The target is Protein regulator of cytokinesis 1 from Sciurus carolinensis, represented by this segment: MKKVIEAIRVELARYWNQCFYSQEQRQVFAPYYAEDYTENLLQLHDAEIVWLRNYYEVHKELFEGVQKWEESWRLFLEFERKASDPSRFTNQGGNLLKEEKQ

The starting design is an 89-residue minibinder: DEDEEEEELIEEIRKKFLERMKALEKEIDKRIEKLSVEDLKFLKLIFKVLDSRLYKAAKDVKSGDPSLYYKMEERVIEKLEKVKKEKEQ

Co-folded model of the target and the binder:
Amino acid sequence: MKKVIEAIRVELARYWNQCFYSQEQRQVFAPYYAEDYTENLLQLHDAEIVWLRNYYEVHKELFEGVQKWEESWRLFLEFERKASDPSRFTNQGGNLLKEEKQ
Amino acid sequence: DEDEEEEELIEEIRKKFLERMKALEKEIDKRIEKLSVEDLKFLKLIFKVLDSRLYKAAKDVKSGDPSLYYKMEERVIEKLEKVKKEKEQ
Repeated sequence: MKKVIEAIRVELARYWNQCFYSQEQRQVFAPYYAEDYTENLLQLHDAEIVWLRNYYEVHKELFEGVQKWEESWRLFLEFERKASDPSRFTNQGGNLLKEEKQ
Repeated sequence: DEDEEEEELIEEIRKKFLERMKALEKEIDKRIEKLSVEDLKFLKLIFKVLDSRLYKAAKDVKSGDPSLYYKMEERVIEKLEKVKKEKEQ
């Protein structure tokens, strides 16, 4: 039972990642931290996964849009950081242009 | 002159990034408009954490517009306020 619950905890964390859960929000699910490896504990984890999977599917286009939005912001911020870097004014400053082509 | 050409290219790239981000935000706004109050309340918490992560990433960047970094939670709050006003009327 313990190895099965450890595996489902890895899977649960993957769904939490898809929905952008913070560590604080993950801590609300107390069964994740329980050490009584029972079939009931497994069922609690399975129910949380089913809920997260369904919630993600209901709002899939929103979550995918947010993921693209966050990625675009990260790339923009990295671009801005490099653009403000004094070392980019060398004759070898082509790295900034490579990042745009994505 | 190489520096002026590079600065013009940098500004063109910056504009392209901002246009892409604006388009993504418009699509997200369309989805937010369709959310229930319960969904909005749930996602507000998630988006607050997401915006905080982007702020931390942005604080060392001196050329950015701060309003571009904190949009997701604000859009959810705006929708919640709109729904609240509709209930009052």

The site is largely helical, with a hydrophobic stripe running from target L62 and V66 through W69 and W73 to F76 and F79. Charged target residues, including E61, E70, E80 and R81, border it, and a loop carrying F20, Y21 and S22 lies to one side. The binder lays its first helix along the stripe, while its second reaches the loop and its third meets the tryptophans. All structures and binding effects described here are computed, and none is measured.

The first variant carries R14Q, replacing a first-helix arginine that rests on target F76 and forms a salt bridge with E80. Predicted binding is essentially unchanged, and the starting design remains the current lead. Glutamine hydrogen-bonds to target E80 and touches F76 and F79, suggesting that a neutral polar side chain can stand in for the charge.

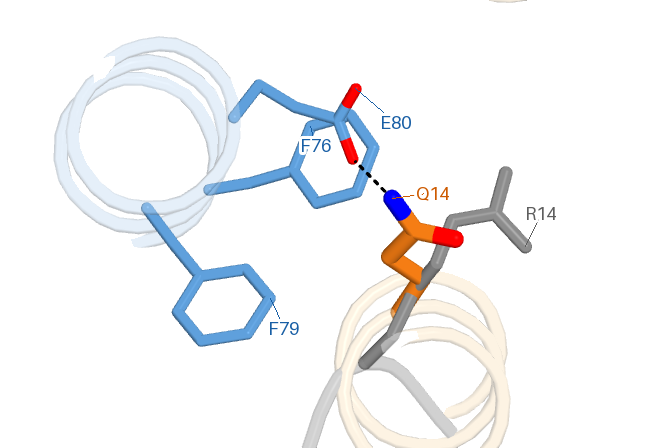
R14Q is shown with target F76, F79 and E80, with the old side chain in gray, the new one in orange and target residues in blue. Dashes in these pictures mark polar contacts in a single prediction; the text counts only contacts that most of the models share.

The next variant combines L35V in a loop, V49A in the second helix and M72E in the third, where the original residues contact target L62, S22 and W69, respectively. It is strongly disfavored by the calculation. No reliable bound arrangement emerges, so the cause is uncertain: trimmed hydrophobic side chains and a carboxylate beside tryptophan could both contribute.

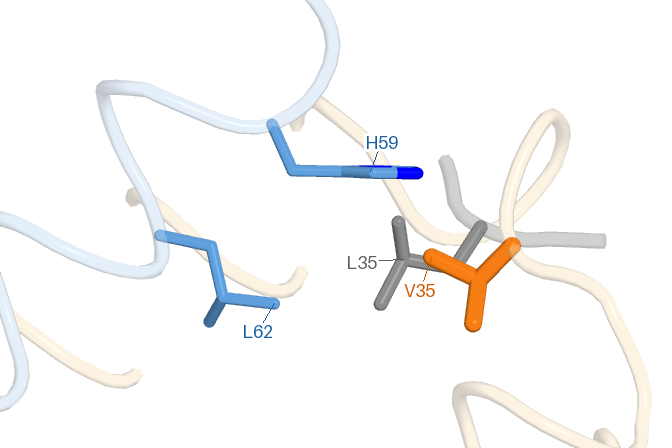
L35V is shown with target H59 and L62.

L68K replaces a third-helix leucine that has no consistent contact with the target. The variant is predicted to bind far worse and cannot be placed with confidence. Interface contacts do not explain this, although the leucine may support the binder's own fold in a way that lysine cannot.

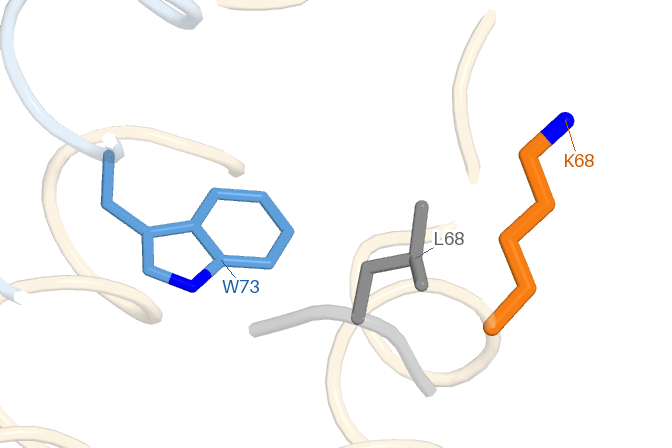
L68K is superimposed on the earlier design's pose beside target W73.

I13V and E25K both alter the first helix, where the isoleucine lies against target F79 and E100 and the glutamate hydrogen-bonds to target W69. The modelled interface deteriorates severely, leaving no dependable structure. Valine has less reach, and lysine cannot accept a hydrogen bond from the indole ring, but their effects are not separable here.

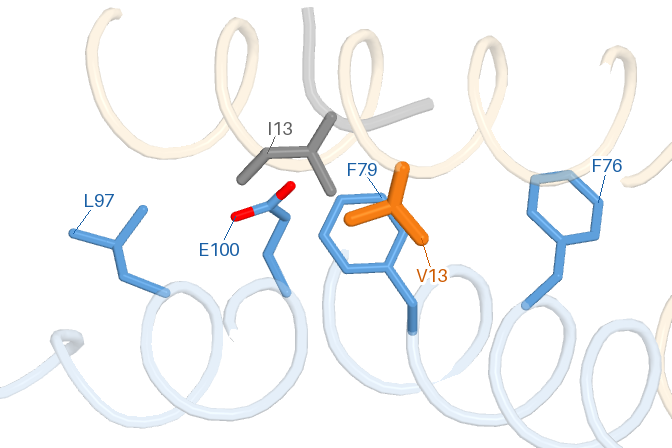
I13V is superimposed on the earlier design's pose with target F76, F79, L97 and E100.

Further along that helix, R31M removes an arginine that contacts target L62 and forms a salt bridge with E61. The substitution is predicted to improve binding, and this variant becomes the current lead. Methionine touches the same residues without the ion pair, so a nonpolar chain probably suits the surface around target L62 better.

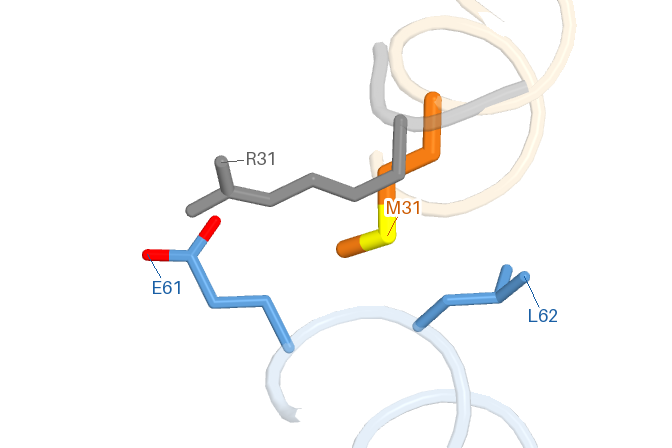
R31M is shown beside target E61 and L62.

In the second helix, F42S replaces a ring nestled among target Y21, Q25, Y55 and F63. This variant is predicted to bind more weakly. Serine only grazes target Q25 and Y55, and binder D39 loses its hydrogen bond to that tyrosine. A small polar group apparently leaves this aromatic patch poorly covered.

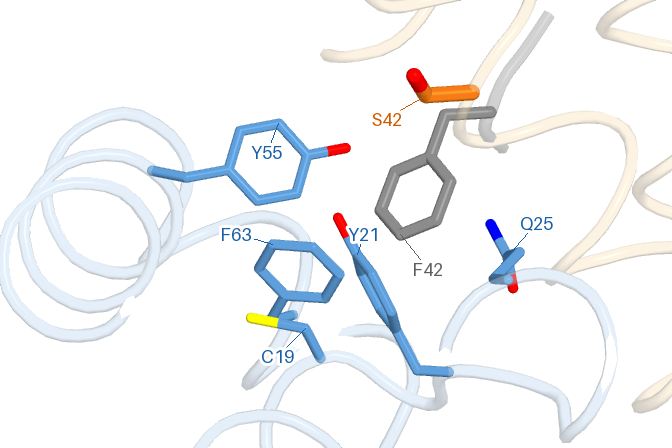
F42S is shown among target C19, Y21, Q25, Y55 and F63.

F17N exchanges the first-helix phenylalanine that covers target L75, F76 and F79. The calculation disfavors it. Asparagine still meets target F76 and adds a hydrogen bond to E100, but this seems not to repay the lost hydrophobic packing against L75 and F79.

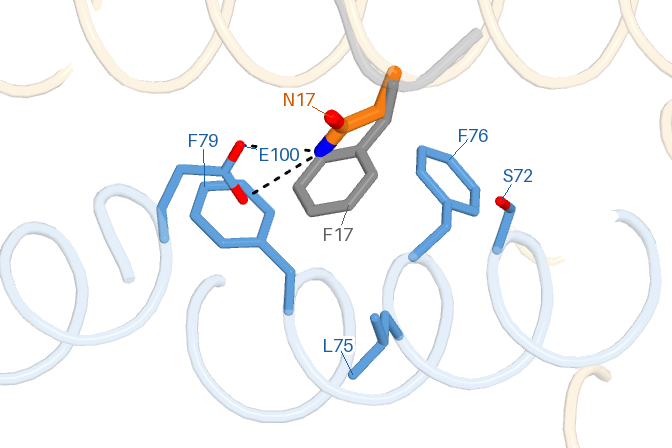
F17N is shown with target S72, L75, F76, F79 and E100.

R14A, M21Y and E25K come together in the first helix. In the current lead, the arginine pairs with target E80, the methionine touches S72, W73 and F76, and the glutamate hydrogen-bonds to W69. The combination is predicted to impair binding greatly and yields no trustworthy complex. The recurrence of E25K casts suspicion on it, but the missing arginine or bulkier tyrosine could also be responsible.

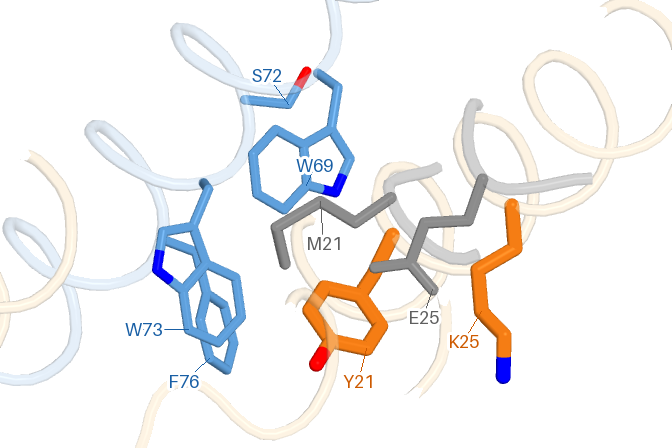
M21Y and E25K are shown with target W69, S72, W73 and F76.

L24W enlarges a first-helix leucine lying against target K68 and W69. The modelled interface deteriorates. Tryptophan keeps those neighbors and reaches target G65, but binder R20 loses a hydrogen bond to target S72. The larger ring may disturb the local fit more than its added contact helps.

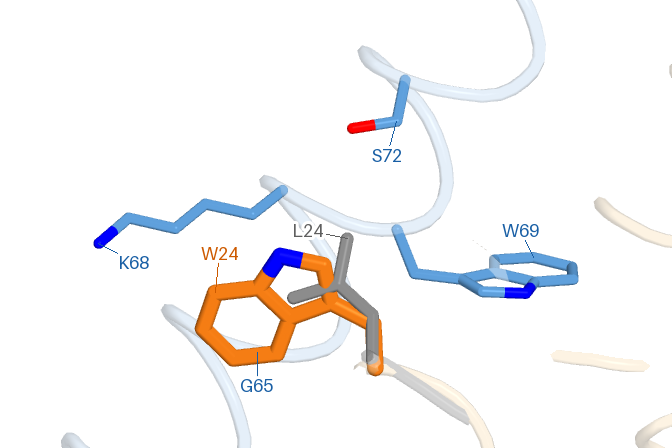
L24W is shown with target G65, K68, W69 and S72.

Another variant joins F42L and L54M in the second helix with D65A in the third. The phenylalanine occupies the patch around target Y21 and Y55, the leucine contacts target W69 and W73, and the aspartate has no regular partner. The variant is predicted to bind more tightly, and all three substitutions enter the current lead.

Binder L42 now meets target H59 and L62, M54 meets target E70, and A65 settles against target F76 and E80. Binder I46 also gains target F63 and V66. Removing a negative charge near target E80 plausibly helps, and leucine, unlike serine, keeps position 42 hydrophobic, but no single substitution can be credited.

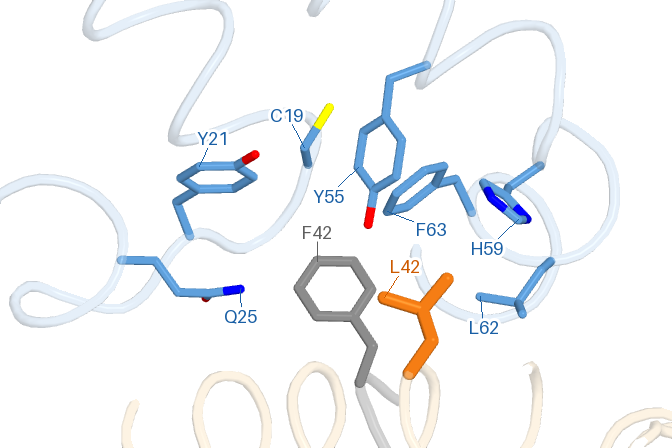
F42L is shown among target Y21, Q25, Y55, H59, L62 and F63.

M21E and I46L replace a methionine touching target W69, S72, W73 and F76 and a second-helix isoleucine touching target F20, F63 and V66. The calculation shows no clear preference, so the current lead stands. Glutamate merely brushes target F76, whereas leucine keeps the isoleucine's partners and adds L62. A gain at one position may offset a loss at the other, or both may simply be tolerant.

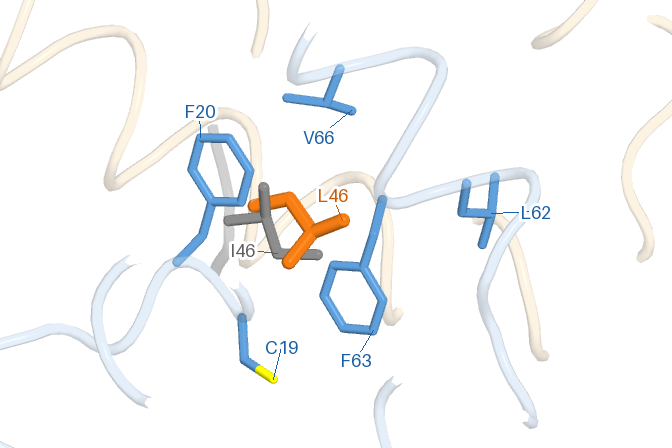
I46L is shown with target C19, F20, L62, F63 and V66.

M21F changes that same methionine and is paired with G64D, at a loop glycine without lasting target contact. The modelled interface improves, and both are carried forward. Phenylalanine lies against target S72, W73 and F76, while binder D39 gains a hydrogen bond to target H59 and binder F47 reaches target W69. Since the new aspartate sits near the like charge of target E80, aromatic packing is the more natural explanation, although it is not tested alone.

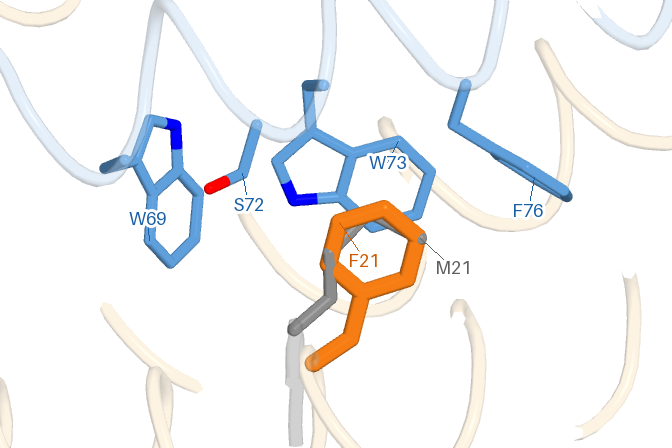
M21F is shown with target W69, S72, W73 and F76.

Near the binder's amino terminus, E2P replaces a glutamate that does not steadily engage the target. Predicted binding stays about level, and the substitution is not retained. Proline likewise finds no partner and is probably tolerated because the opening turn of a helix accommodates its constrained backbone.

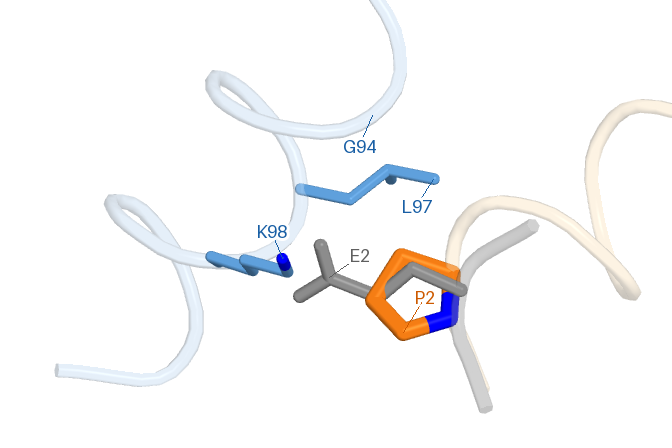
E2P is shown with target G94, L97 and K98.

I13V, S63R and Y69I span the binder. The isoleucine contacts target F79 and E100, the loop serine hydrogen-bonds to target E80, and the third-helix tyrosine rests on target W69 and W73, hydrogen-bonding to the former. Together they are predicted to impair binding severely. Valine retains its partners and adds target L97, and arginine forms a salt bridge with target E80, but binder I69 keeps only its packing against target W69. Poorer engagement of the tryptophans may account for part of the loss.

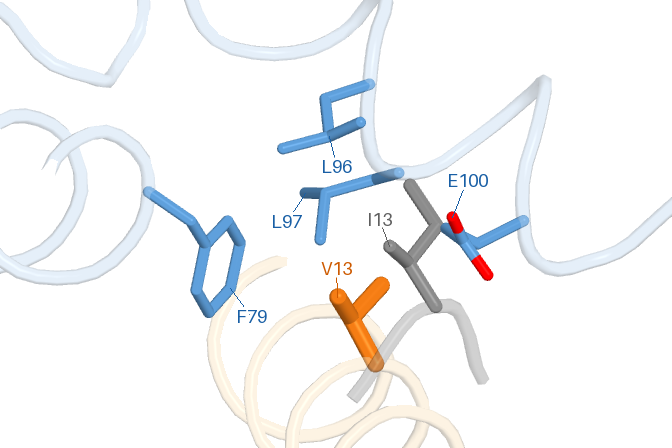
I13V is shown with target F79, L96, L97 and E100.

R14F, R20S and V49W remove, respectively, the arginine paired with target E80, the arginine hydrogen-bonded to target S72, and the valine against target F20 and S22. The calculation heavily disfavors this variant, whose placement is left unresolved. Lost polar interactions and crowding at the target loop are both possible causes.

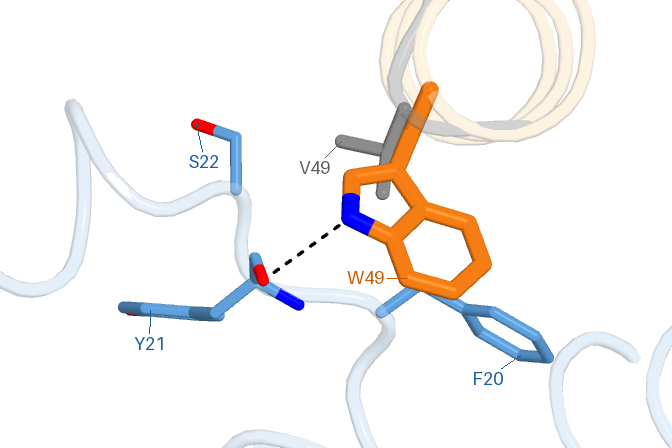
V49W is shown beside target F20, Y21 and S22.

Y69I is next made alone, removing the tyrosine that engages target W69 and W73. The variant is predicted to bind worse. Isoleucine contacts target W73 and L77, but neither it nor binder F47 reaches target W69, suggesting that tyrosine's reach and hydroxyl suit this surface. The loss is smaller than with I13V and S63R present, so one or both probably added harm there.

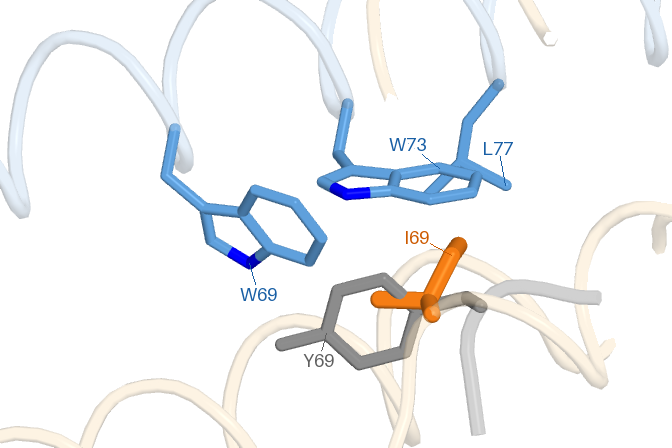
Y69I is shown with target W69, W73 and L77.

Y69I then appears with R53E and M72L. Binder R53, in the second helix, forms a salt bridge with target E70, hydrogen-bonds to the backbone of target N17, touches F20 and lies near the positive R26. Binder Y69 and M72 each contact both tryptophans. Predicted binding is about the same, leaving the current lead in place.

Binder I69 and L72 touch only target W69, and E53 faces the like charge of target E70. The added substitutions appear to compensate for Y69I, perhaps by relieving repulsion from target R26, but the contacts give no clear explanation.

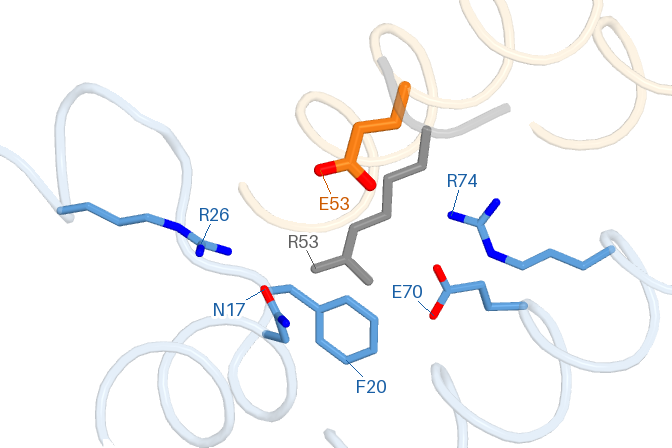
R53E is shown with target N17, F20, R26, E70 and R74.

F21H and S63T replace the ring against target S72, W73 and F76 and the serine hydrogen-bonded to target E80. The pair is disfavored by the calculation. Histidine hydrogen-bonds to target S72 and keeps W73 but loses F76, while threonine touches target E80 without a hydrogen bond. Either loss could underlie the result.

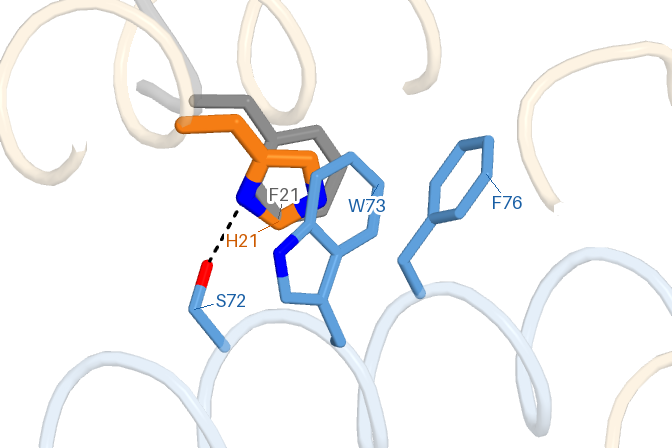
F21H is shown with target S72, W73 and F76.

The best design overall carries M21F, R31M, F42L, L54M, G64D and D65A. Its interface is modelled with confidence, and it is predicted to bind far better than the starting design.

Its sequence is: DEDEEEEELIEEIRKKFLERFKALEKEIDKMIEKLSVEDLKLLKLIFKVLDSRMYKAAKDVKSDAPSLYYKMEERVIEKLEKVKKEKEQ

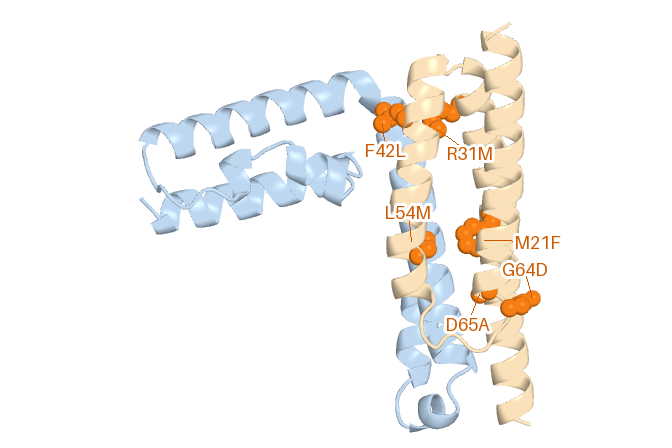
The final complex is shown with the target in pale blue, the binder in pale orange and side chains that differ from the start as orange spheres.

For this target, the predictions favor well-fitted hydrophobic cover along the stripe. Single substitutions support phenylalanine at binder position 17 against target L75, F76 and F79, leucine at 24, methionine at 31 against target L62, a sizeable nonpolar residue at 42, and tyrosine at 69 against the tryptophans, though other changes can offset its loss. Evidence from combinations, which is less direct, supports phenylalanine at 21, leucine at 42, methionine at 54 and alanine at 65, with isoleucine or leucine at 46. At the polar edge around target E80, binder position 14 accepts arginine or glutamine, and the favored designs retain serine at 63.

The calculations argue against small polar residues at binder positions 17 and 42, tryptophan at 24 and lysine at 68. More tentatively, they disfavor lysine at 25 and valine at 13, which appear only in combinations. An added hydrogen bond or salt bridge does not ensure better predicted binding, particularly when packing against the target's aromatic residues is given up.